User: The target is a DUF4240 domain-containing protein from Microbacteriaceae.
Target sequence: MTETEFYALIDTARPSATPDSPSADPDALREVLSRLPDDVVAAFAAEFRRQLVRLNRWSLWDAGYAAAGGMGDDAFHYFRSWLIGKGAEVVDVALTDPELLVPYLDTDELENELLEYVAEEVLDDRGIEDDENGADLEPTDGEPEGVRFDEETSEERHPKLAAWSAEASSGFGLDV
Starting binder sequence: MEQWTKAEIRRFIERQVGGGELTSKRQLSAFVNFLAELKERGYSPEQIKEMLLAFLDVAQEIRKEEREARQ

This is the structural model for those sequences.
């Protein structure tokens, strides 16, 4: 499955394909994948994992830390899934300069944990196990690419994301 | 702007496969080509989503017909 094919399927699970539209809804993605052959759903699952690995970067985690007012391992995993659900354009922004993400940040959601599970759940409902290929796949939570950031200075490196976080936290009660 | 009907989507898919079987690879290629066509024509994002879902339904119908024809 190509990246273009993958993000076309992701966008079909969104209210609209614009960058400011919400991240793909897991229930909507299930409806999309339920219309697809078994081998296509398996290829989608593999590509989702590949995109999580692609986004596994200390620089992106640093930006997410500033945007969320703190970000542990699980939160960073779900943040990457949320970005994938925002489509190719937003993923490209995240990989190029995550400080430019501010226009696309939903006030309520920077995490989309369930999105990752949909393809495996669809295969499970069909009685299909794909265990023989999983051992060769790169771990989605392996060592991030790049250099680990200093958490104490994350907001200074990302002043726009930190400003967004401060305004959002007045309504959310974010604690670090 | 007038949305594509399921009959029009079926004709699009049939052109993409050129009389061949709608394999998984051909379905994905045709899906991307259909999306590109809709964007070029200037459909709204909401219309594109509706027509992409309709594409997937039509493709599923075609695959079902192909399976039944082999029996």
């Amino acid at each position: 499955m190509t990246e273009t094919e993958f993000y076309a399927l992701i966008d079909t699970a969104r209210p609209s394909a614009t960058p400011d539209s919400p991240s793909a809804d897991p229930d909507a993605l299930r409806e999309v994948l339920s219309r697809l052959p078994d081998d296509v759903v398996a290829a989608f699952a593999a590509e989702f994992r590949r995109q999580l690995v692609r986004l596994n970067r200390w620089s992106l985690w640093d930006a997410g830390y500033a945007a969320a007012g703190g970000m542990g391992d699980d939160a960073f995993h779900y943040f990457r899934s949320w970005l994938i659900g925002k489509g190719a354009e937003v993923v490209d922004v995240a990989l190029t300069d995550p400080e430019l993400l501010v226009p696309y940040l939903d006030t309520d959601e920077l995490e989309n944990e369930l999105l990752e599970y949909v393809a495996e759940e669809v295969l499970d409902d069909r009685g299909i196990e794909d265990d023989e290929n999983g051992a060769d796949l790169e771990p989605t939570d392996g060592e991030p690419e790049g250099v680990r950031f200093d958490e104490e200075t994350s907001e200074e490196r990302h002043p726009k994301l930190a400003a967004w976080s401060a305004e959002a936290s007045s309504g959310f009660g974010l604690d670090v | 702007m007038e949305q594509w009907t399921k009959a029009e989507i079926r004709r699009f898919i049939e052109r993409q496969v050129g009389g061949g079987e709608l394999t998984s690879k051909r379905q994905l290629s045709a899906f991307v080509n259909f999306l590109a066509e809709l964007k070029e024509r200037g459909y709204s994002p909401e219309q594109i989503k509706e027509m992409l879902l309709a594409f997937l339904d039509v493709a599923q119908e075609i695959r079902k017909e192909e399976r039944e024809a082999r029996q």
The structures and effects discussed here all come from computer prediction, not measurement, and real binding may differ. First step: Leu28 to Ile. Leu28 is on the binder's helix 2 and touches the target's Met1, Glu5 and Val40. If this mutation went into the binder, would the complex be more or less stable?

Reply: Less stable, by prediction. Ile28 still meets Glu5 and Val40 but loses Met1, and the binder's Arg63 drops its hydrogen bond to the backbone of the target's Arg35. Ile is as greasy as Leu but branches closer to the backbone, so it probably fills this spot less well. Leu28 stays.

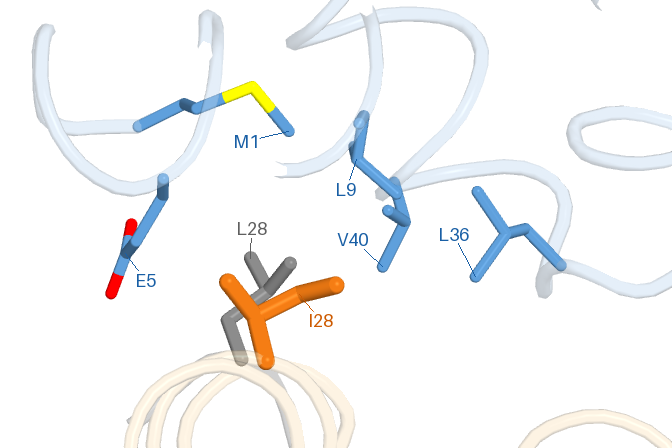
Leu28 to Ile, with the old side chain in gray, the new one in orange and the target's Met1, Glu5, Leu9, Leu36 and Val40 in blue. Each close-up shows one of several predicted models, with close polar atoms joined by dashes; the text goes by what most predictions agree on, which may be fewer bonds.

User: Next, two mutations together: Phe31 to Arg on helix 2 and Leu52 to Phe on helix 3. Phe31 lies against the target's Ala8 and Leu9, and Leu52 against its Thr12. Worth it?

Reply: Probably not; binding is predicted to fall, and by a lot. The model can't place either new side chain with confidence. A likely problem is Arg31, which brings a positive charge to a spot where Phe met nonpolar residues, but the pair can't be separated. Neither mutation is kept.

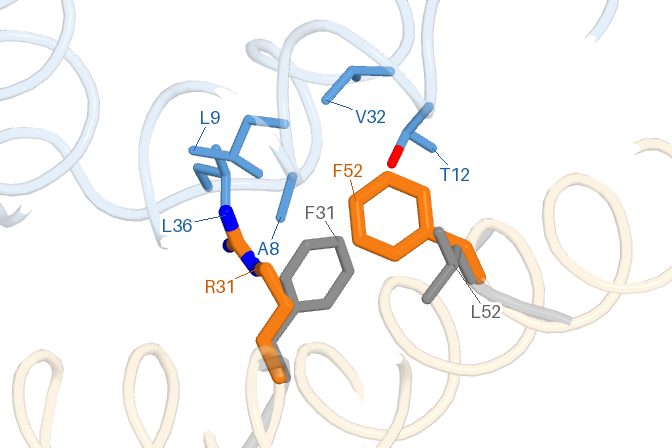
Phe31 to Arg and Leu52 to Phe, laid onto the earlier design's pose, with the target's Ala8, Leu9, Thr12, Val32 and Leu36.

User: What about Leu52 to Val with Leu56 to Ile? Both are on helix 3; Leu52 touches the target's Thr12, and Leu56 its Arg35. Is binding impaired?

Reply: Yes, impaired, according to the prediction. Val52 keeps Thr12, and Ile56 keeps Arg35 and even adds Val32. Nearby, though, the binder's Asp57 loses its packing against Arg35, and Arg63 loses its hydrogen bond to that residue's backbone. The changed side-chain shapes may disturb these neighbors. The best design so far is still the starting one.

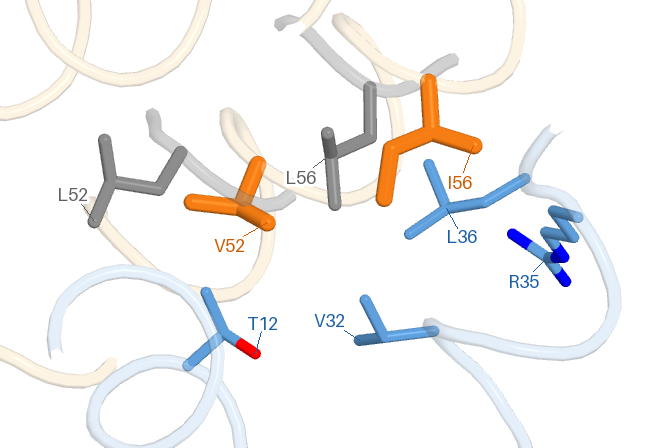
Leu52 to Val and Leu56 to Ile, with the target's Thr12, Val32, Arg35 and Leu36.

User: Now Gln27 to Leu, on helix 2. Gln27 only grazes the target's Leu36 and Pro37. Is the complex more or less stable with Leu there?

Reply: More stable, the model predicts. Leu27 rests firmly against Pro37, and that closer contact is the likely source of the gain. It comes even though Arg63 loses its hydrogen bond to the backbone of Arg35. Leu27 is carried forward, so this becomes the best design so far.

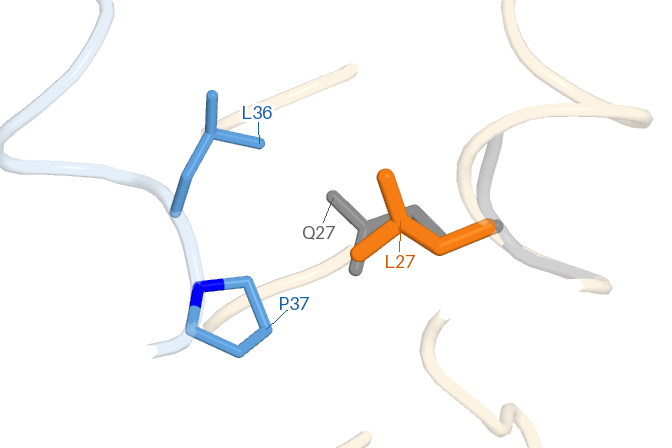
Gln27 to Leu, with the target's Leu36 and Pro37.

User: Onto that design go Arg11 to Asp and Leu53 to Asn. Arg11, on helix 1, has no steady contact with the target; Leu53, on helix 3, touches Thr12. Worth it?

Reply: Not for binding; no real change is predicted. Asp11 also stays clear of the target, and Asn53 loses Thr12 and just brushes Arg35. Contacts shift on helix 2 as well: Ser24 gains Pro37 and Leu28 gains Leu9, while Phe31 loses Ala8. These gains and losses may roughly cancel. Neither mutation is kept.

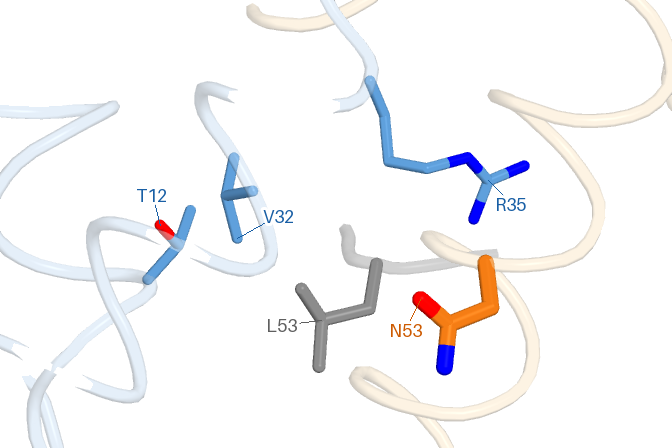
Leu53 to Asn, with the target's Thr12, Val32 and Arg35.

User: Then Leu52 to Met and Leu53 to Phe, neighbors on helix 3 that both touch the target's Thr12. Is binding impaired?

Reply: Not at all; it's predicted to improve. Met52 keeps Thr12, while Phe53 turns to Glu31, Val32 and Arg35. A broad aromatic ring can cover more of that patch than Leu, which may explain the gain, though the two mutations arrive together and share the credit. Both are carried forward, alongside Leu27.

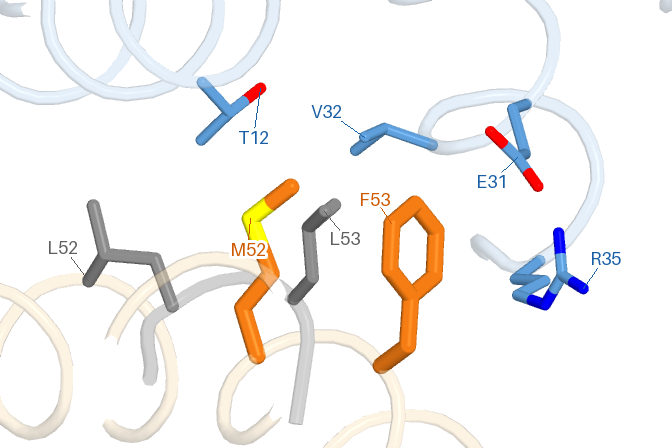
Leu52 to Met and Leu53 to Phe, with the target's Thr12, Glu31, Val32 and Arg35.

User: Back to position 28, this time Leu28 to Arg. In the best design so far, Leu28 touches the target's Met1, Glu5, Leu9 and Val40. More or less stable?

Reply: Less stable, by a wide margin, in the prediction. Arg28 has no placement the model trusts. Glu5 could in principle attract its positive charge, but the other three neighbors are nonpolar, and burying a charge among them is probably costly. Leu28 remains.

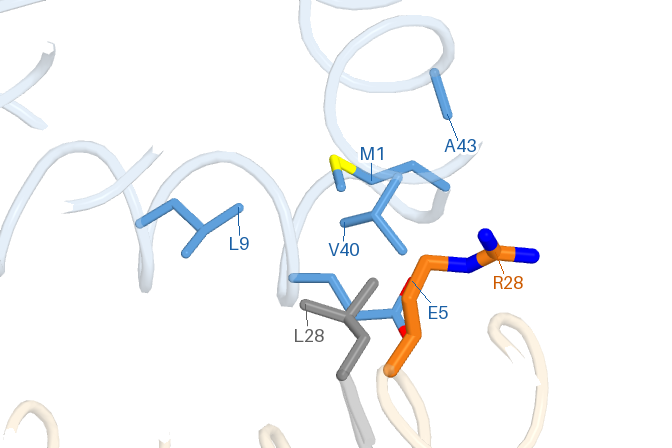
Leu28 to Arg, with the target's Met1, Glu5, Leu9, Val40 and Ala43.

User: Consider Leu28 to Phe together with Phe53 to Leu. Leu28 has the four contacts just listed, and Phe53 meets Glu31, Val32 and Arg35. Worth it?

Reply: Probably not; a large drop in binding is predicted. Oddly, Phe28 touches the same four residues as Leu28, and Leu53 the same three as Phe53. Leu56 even gains Val32 and Leu36. The contacts don't explain the drop, and the pair doesn't show which mutation matters more. The best design so far is unchanged.

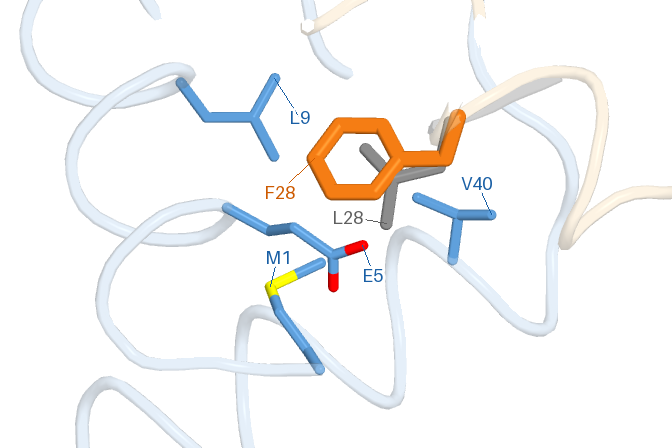
Leu28 to Phe, with the target's Met1, Glu5, Leu9 and Val40.

User: And Leu28 to Phe with Asp57 to Ile instead? Asp57, on helix 3, only skims the target's Arg35, while Leu28 still has its four contacts. Is binding impaired?

Reply: Yes, badly impaired, the model expects. Neither new side chain gets a trustworthy placement. Phe is bulkier than Leu and may not fit at 28, but swapping Asp57 also removes a negative charge near Arg35, so the blame can't be assigned. Neither mutation is kept.

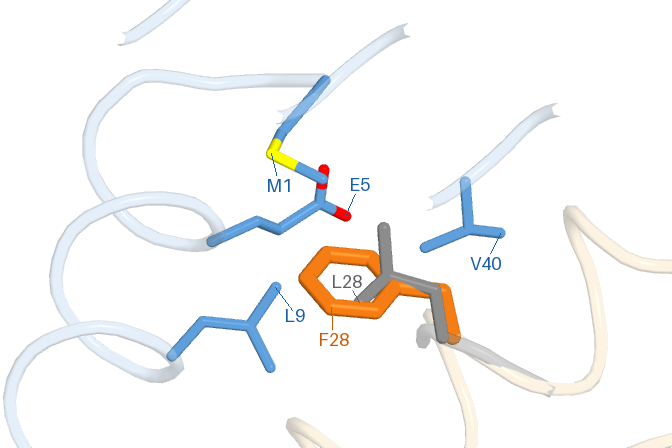
Leu28 to Phe, with the target's Met1, Glu5, Leu9 and Val40.

User: How about Leu27 to Val and Leu56 to Asn? Leu27 rests on the target's Pro37, and Leu56 on Arg35. Would the complex be more or less stable?

Reply: Much less stable, by prediction. Val27 keeps Pro37, and Asn56 looks busy, with a hydrogen bond to the backbone of Arg35 and contacts to Arg35, Leu36 and Pro37. But the whole binder shifts, and Leu28 loses Met1 and Glu5. Losing that anchoring is a plausible reason, though either mutation could be behind it. Leu27 and Leu56 stay.

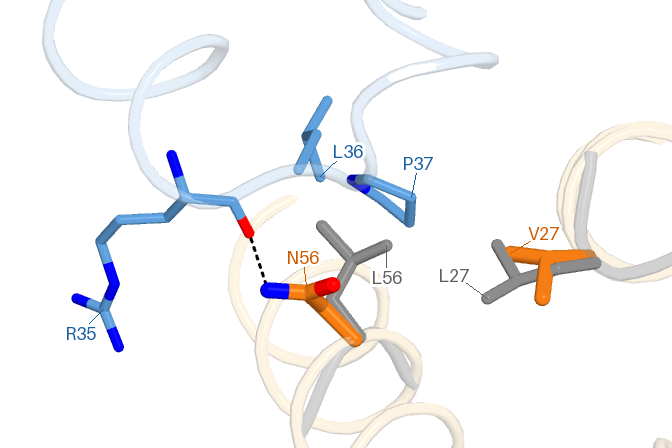
Leu27 to Val and Leu56 to Asn, with the old binder laid onto the new pose and the target's Arg35, Leu36 and Pro37.

User: Phe53 to Tyr adds just a hydroxyl group. Phe53 touches the target's Glu31, Val32 and Arg35. Worth it?

Reply: Not for binding; the prediction is about level. Tyr53 keeps all three contacts and adds a hydrogen bond to Glu31. That bond may do little more than repay the cost of taking the hydroxyl out of water. Phe53 stays in the best design so far.

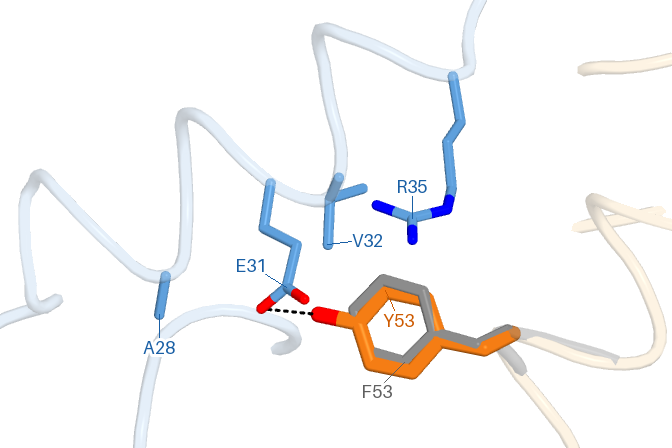
Phe53 to Tyr, with the target's Ala28, Glu31, Val32 and Arg35.

User: Lys39 to Val, on helix 2? Lys39 makes only slight contact with the target's Ala17. Is binding impaired?

Reply: No, it's predicted to be preserved. Val39 has no steady contact with the target. Since Lys39 had little to lose, this position probably matters little to the interface. The mutation isn't carried forward.

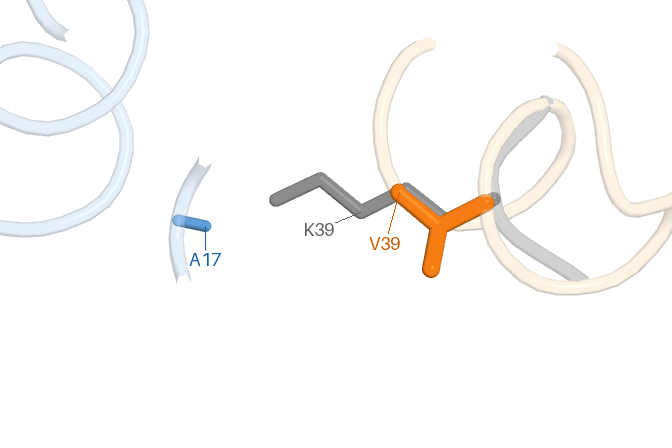
Lys39 to Val, with the target's Ala17.

User: Position 27 again: Leu27 to Tyr. Leu27 rests on the target's Pro37. More or less stable?

Reply: About equally stable, the model predicts. Tyr27 touches Leu36 and Pro37 and hydrogen-bonds to the backbone of Arg35, and Asp57 forms a salt bridge with Arg35. Against that, Phe53 loses its contact with Arg35. The gains and losses may balance. Leu27 stays.

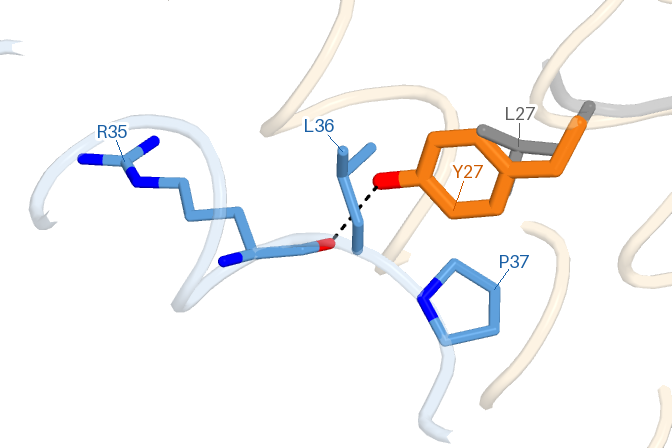
Leu27 to Tyr, with the target's Arg35, Leu36 and Pro37.

User: Arg41 to Glu with Pro45 to Ser? Arg41, on helix 2, has no steady contact with the target; Pro45, on helix 3, lightly meets Pro15 and Ser16. Worth it?

Reply: Not for binding; no clear change is predicted. Glu41 still makes no steady contact, while Ser45 gains a hydrogen bond to the backbone of Pro15. That bond may simply stand in for Pro45's light contacts. The best design so far keeps Arg41 and Pro45.

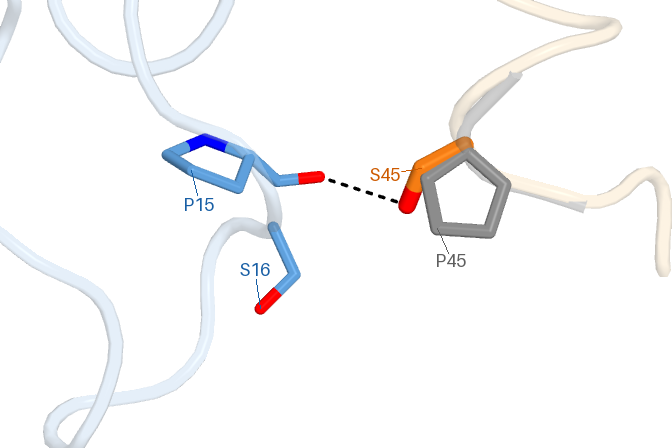
Pro45 to Ser, with the target's Pro15 and Ser16.

User: Gln60 to Leu, on helix 3? Gln60 hydrogen-bonds to the backbone of the target's Arg35. Is binding impaired without that?

Reply: No, it's roughly preserved in the prediction. Leu60 can't make the hydrogen bond and only brushes Arg35. The bond may be worth little overall, since Gln60 could bond to water instead. Gln60 stays.

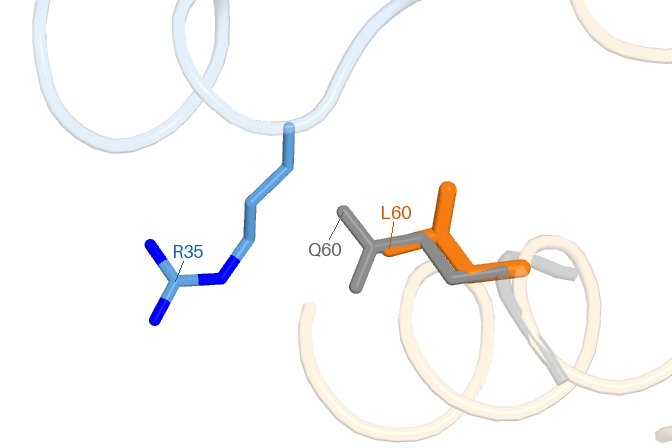
Gln60 to Leu, with the target's Arg35.

User: Next, Leu27 to Ser, a small polar residue in place of the Leu that rests on Pro37. More or less stable?

Reply: About equally stable, by prediction. Ser27 still touches Pro37. Ser24 loses its hydrogen bond to Asp39, and Gln60 its bond to the backbone of Arg35, but Phe31 gains Val32, and Leu56 gains Val32 and Leu36. These changes may offset one another. Leu27 is kept.

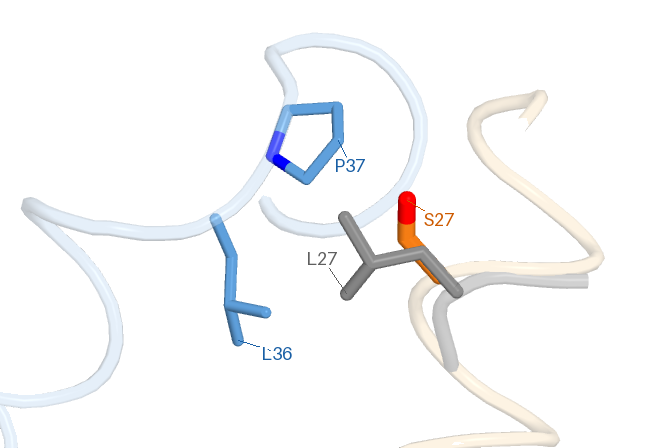
Leu27 to Ser, with the target's Leu36 and Pro37.

User: And Leu56 to Ala with Arg63 to Gln? On helix 3, Leu56 touches the target's Arg35, and Arg63 just reaches Pro37. Worth it?

Reply: Probably not; a large loss of binding is predicted. Ala56 still touches Arg35, and Gln63 reaches Pro37 as lightly as Arg63 did. Lys49 even gains a salt bridge with Glu31, but Phe53 loses Val32. Ala's smaller side chain probably covers less of the target, though Arg63 changed too. Neither mutation is kept.

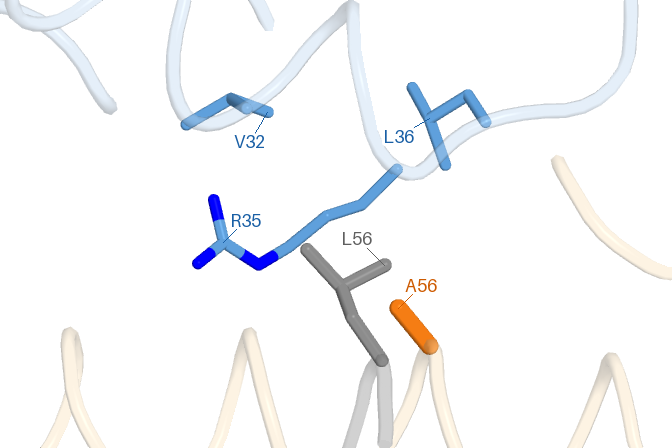
Leu56 to Ala, with the target's Val32, Arg35 and Leu36.

User: So which design is the overall best?

Reply: The one with Gln27 to Leu, Leu52 to Met and Leu53 to Phe. It is predicted to bind far better than the starting design.
Final binder sequence: MEQWTKAEIRRFIERQVGGGELTSKRLLSAFVNFLAELKERGYSPEQIKEMMFAFLDVAQEIRKEEREARQ

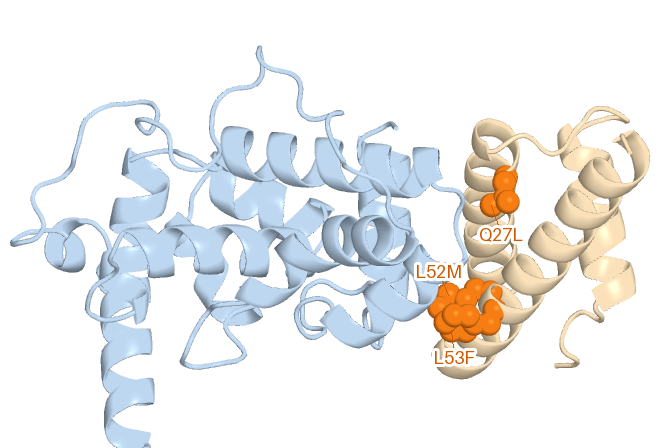
The whole final complex, with the target in pale blue, the binder in pale orange and the side chains that differ from the start as orange spheres.

User: What does this target want from a binder?

Reply: The predictions favor two binder helices, 2 and 3, with mostly nonpolar side chains facing the target. Position 28 is the clearest case. Leu suits the pocket formed by Met1, Glu5, Leu9 and Val40; Ile is worse, Arg far worse, and Phe falls in both pairs that include it.

Position 27 needs contact with Pro37 more than any one chemistry: Leu improves on Gln, yet Tyr and Ser do about as well as Leu. At 53, an aromatic residue suits Glu31, Val32 and Arg35, and Phe and Tyr are about equal. Phe53 came in with Met52, which sits on Thr12, so their separate worth is unknown.

Keep Leu at 56, against Arg35: Ile, Asn and Ala all come with losses, though always beside a second mutation. Keep Phe31 by Leu9 and Thr12 too, with similar doubt, since Arg there was tried only alongside Phe52.

Avoid putting a charge at 28, and don't judge a mutation by its contacts alone: new hydrogen bonds at 53, 27 and 45 bring no predicted gain, and losing the one at 60 costs little. Positions 39 and 60 tolerate change, so they are reasonable places to adjust other properties.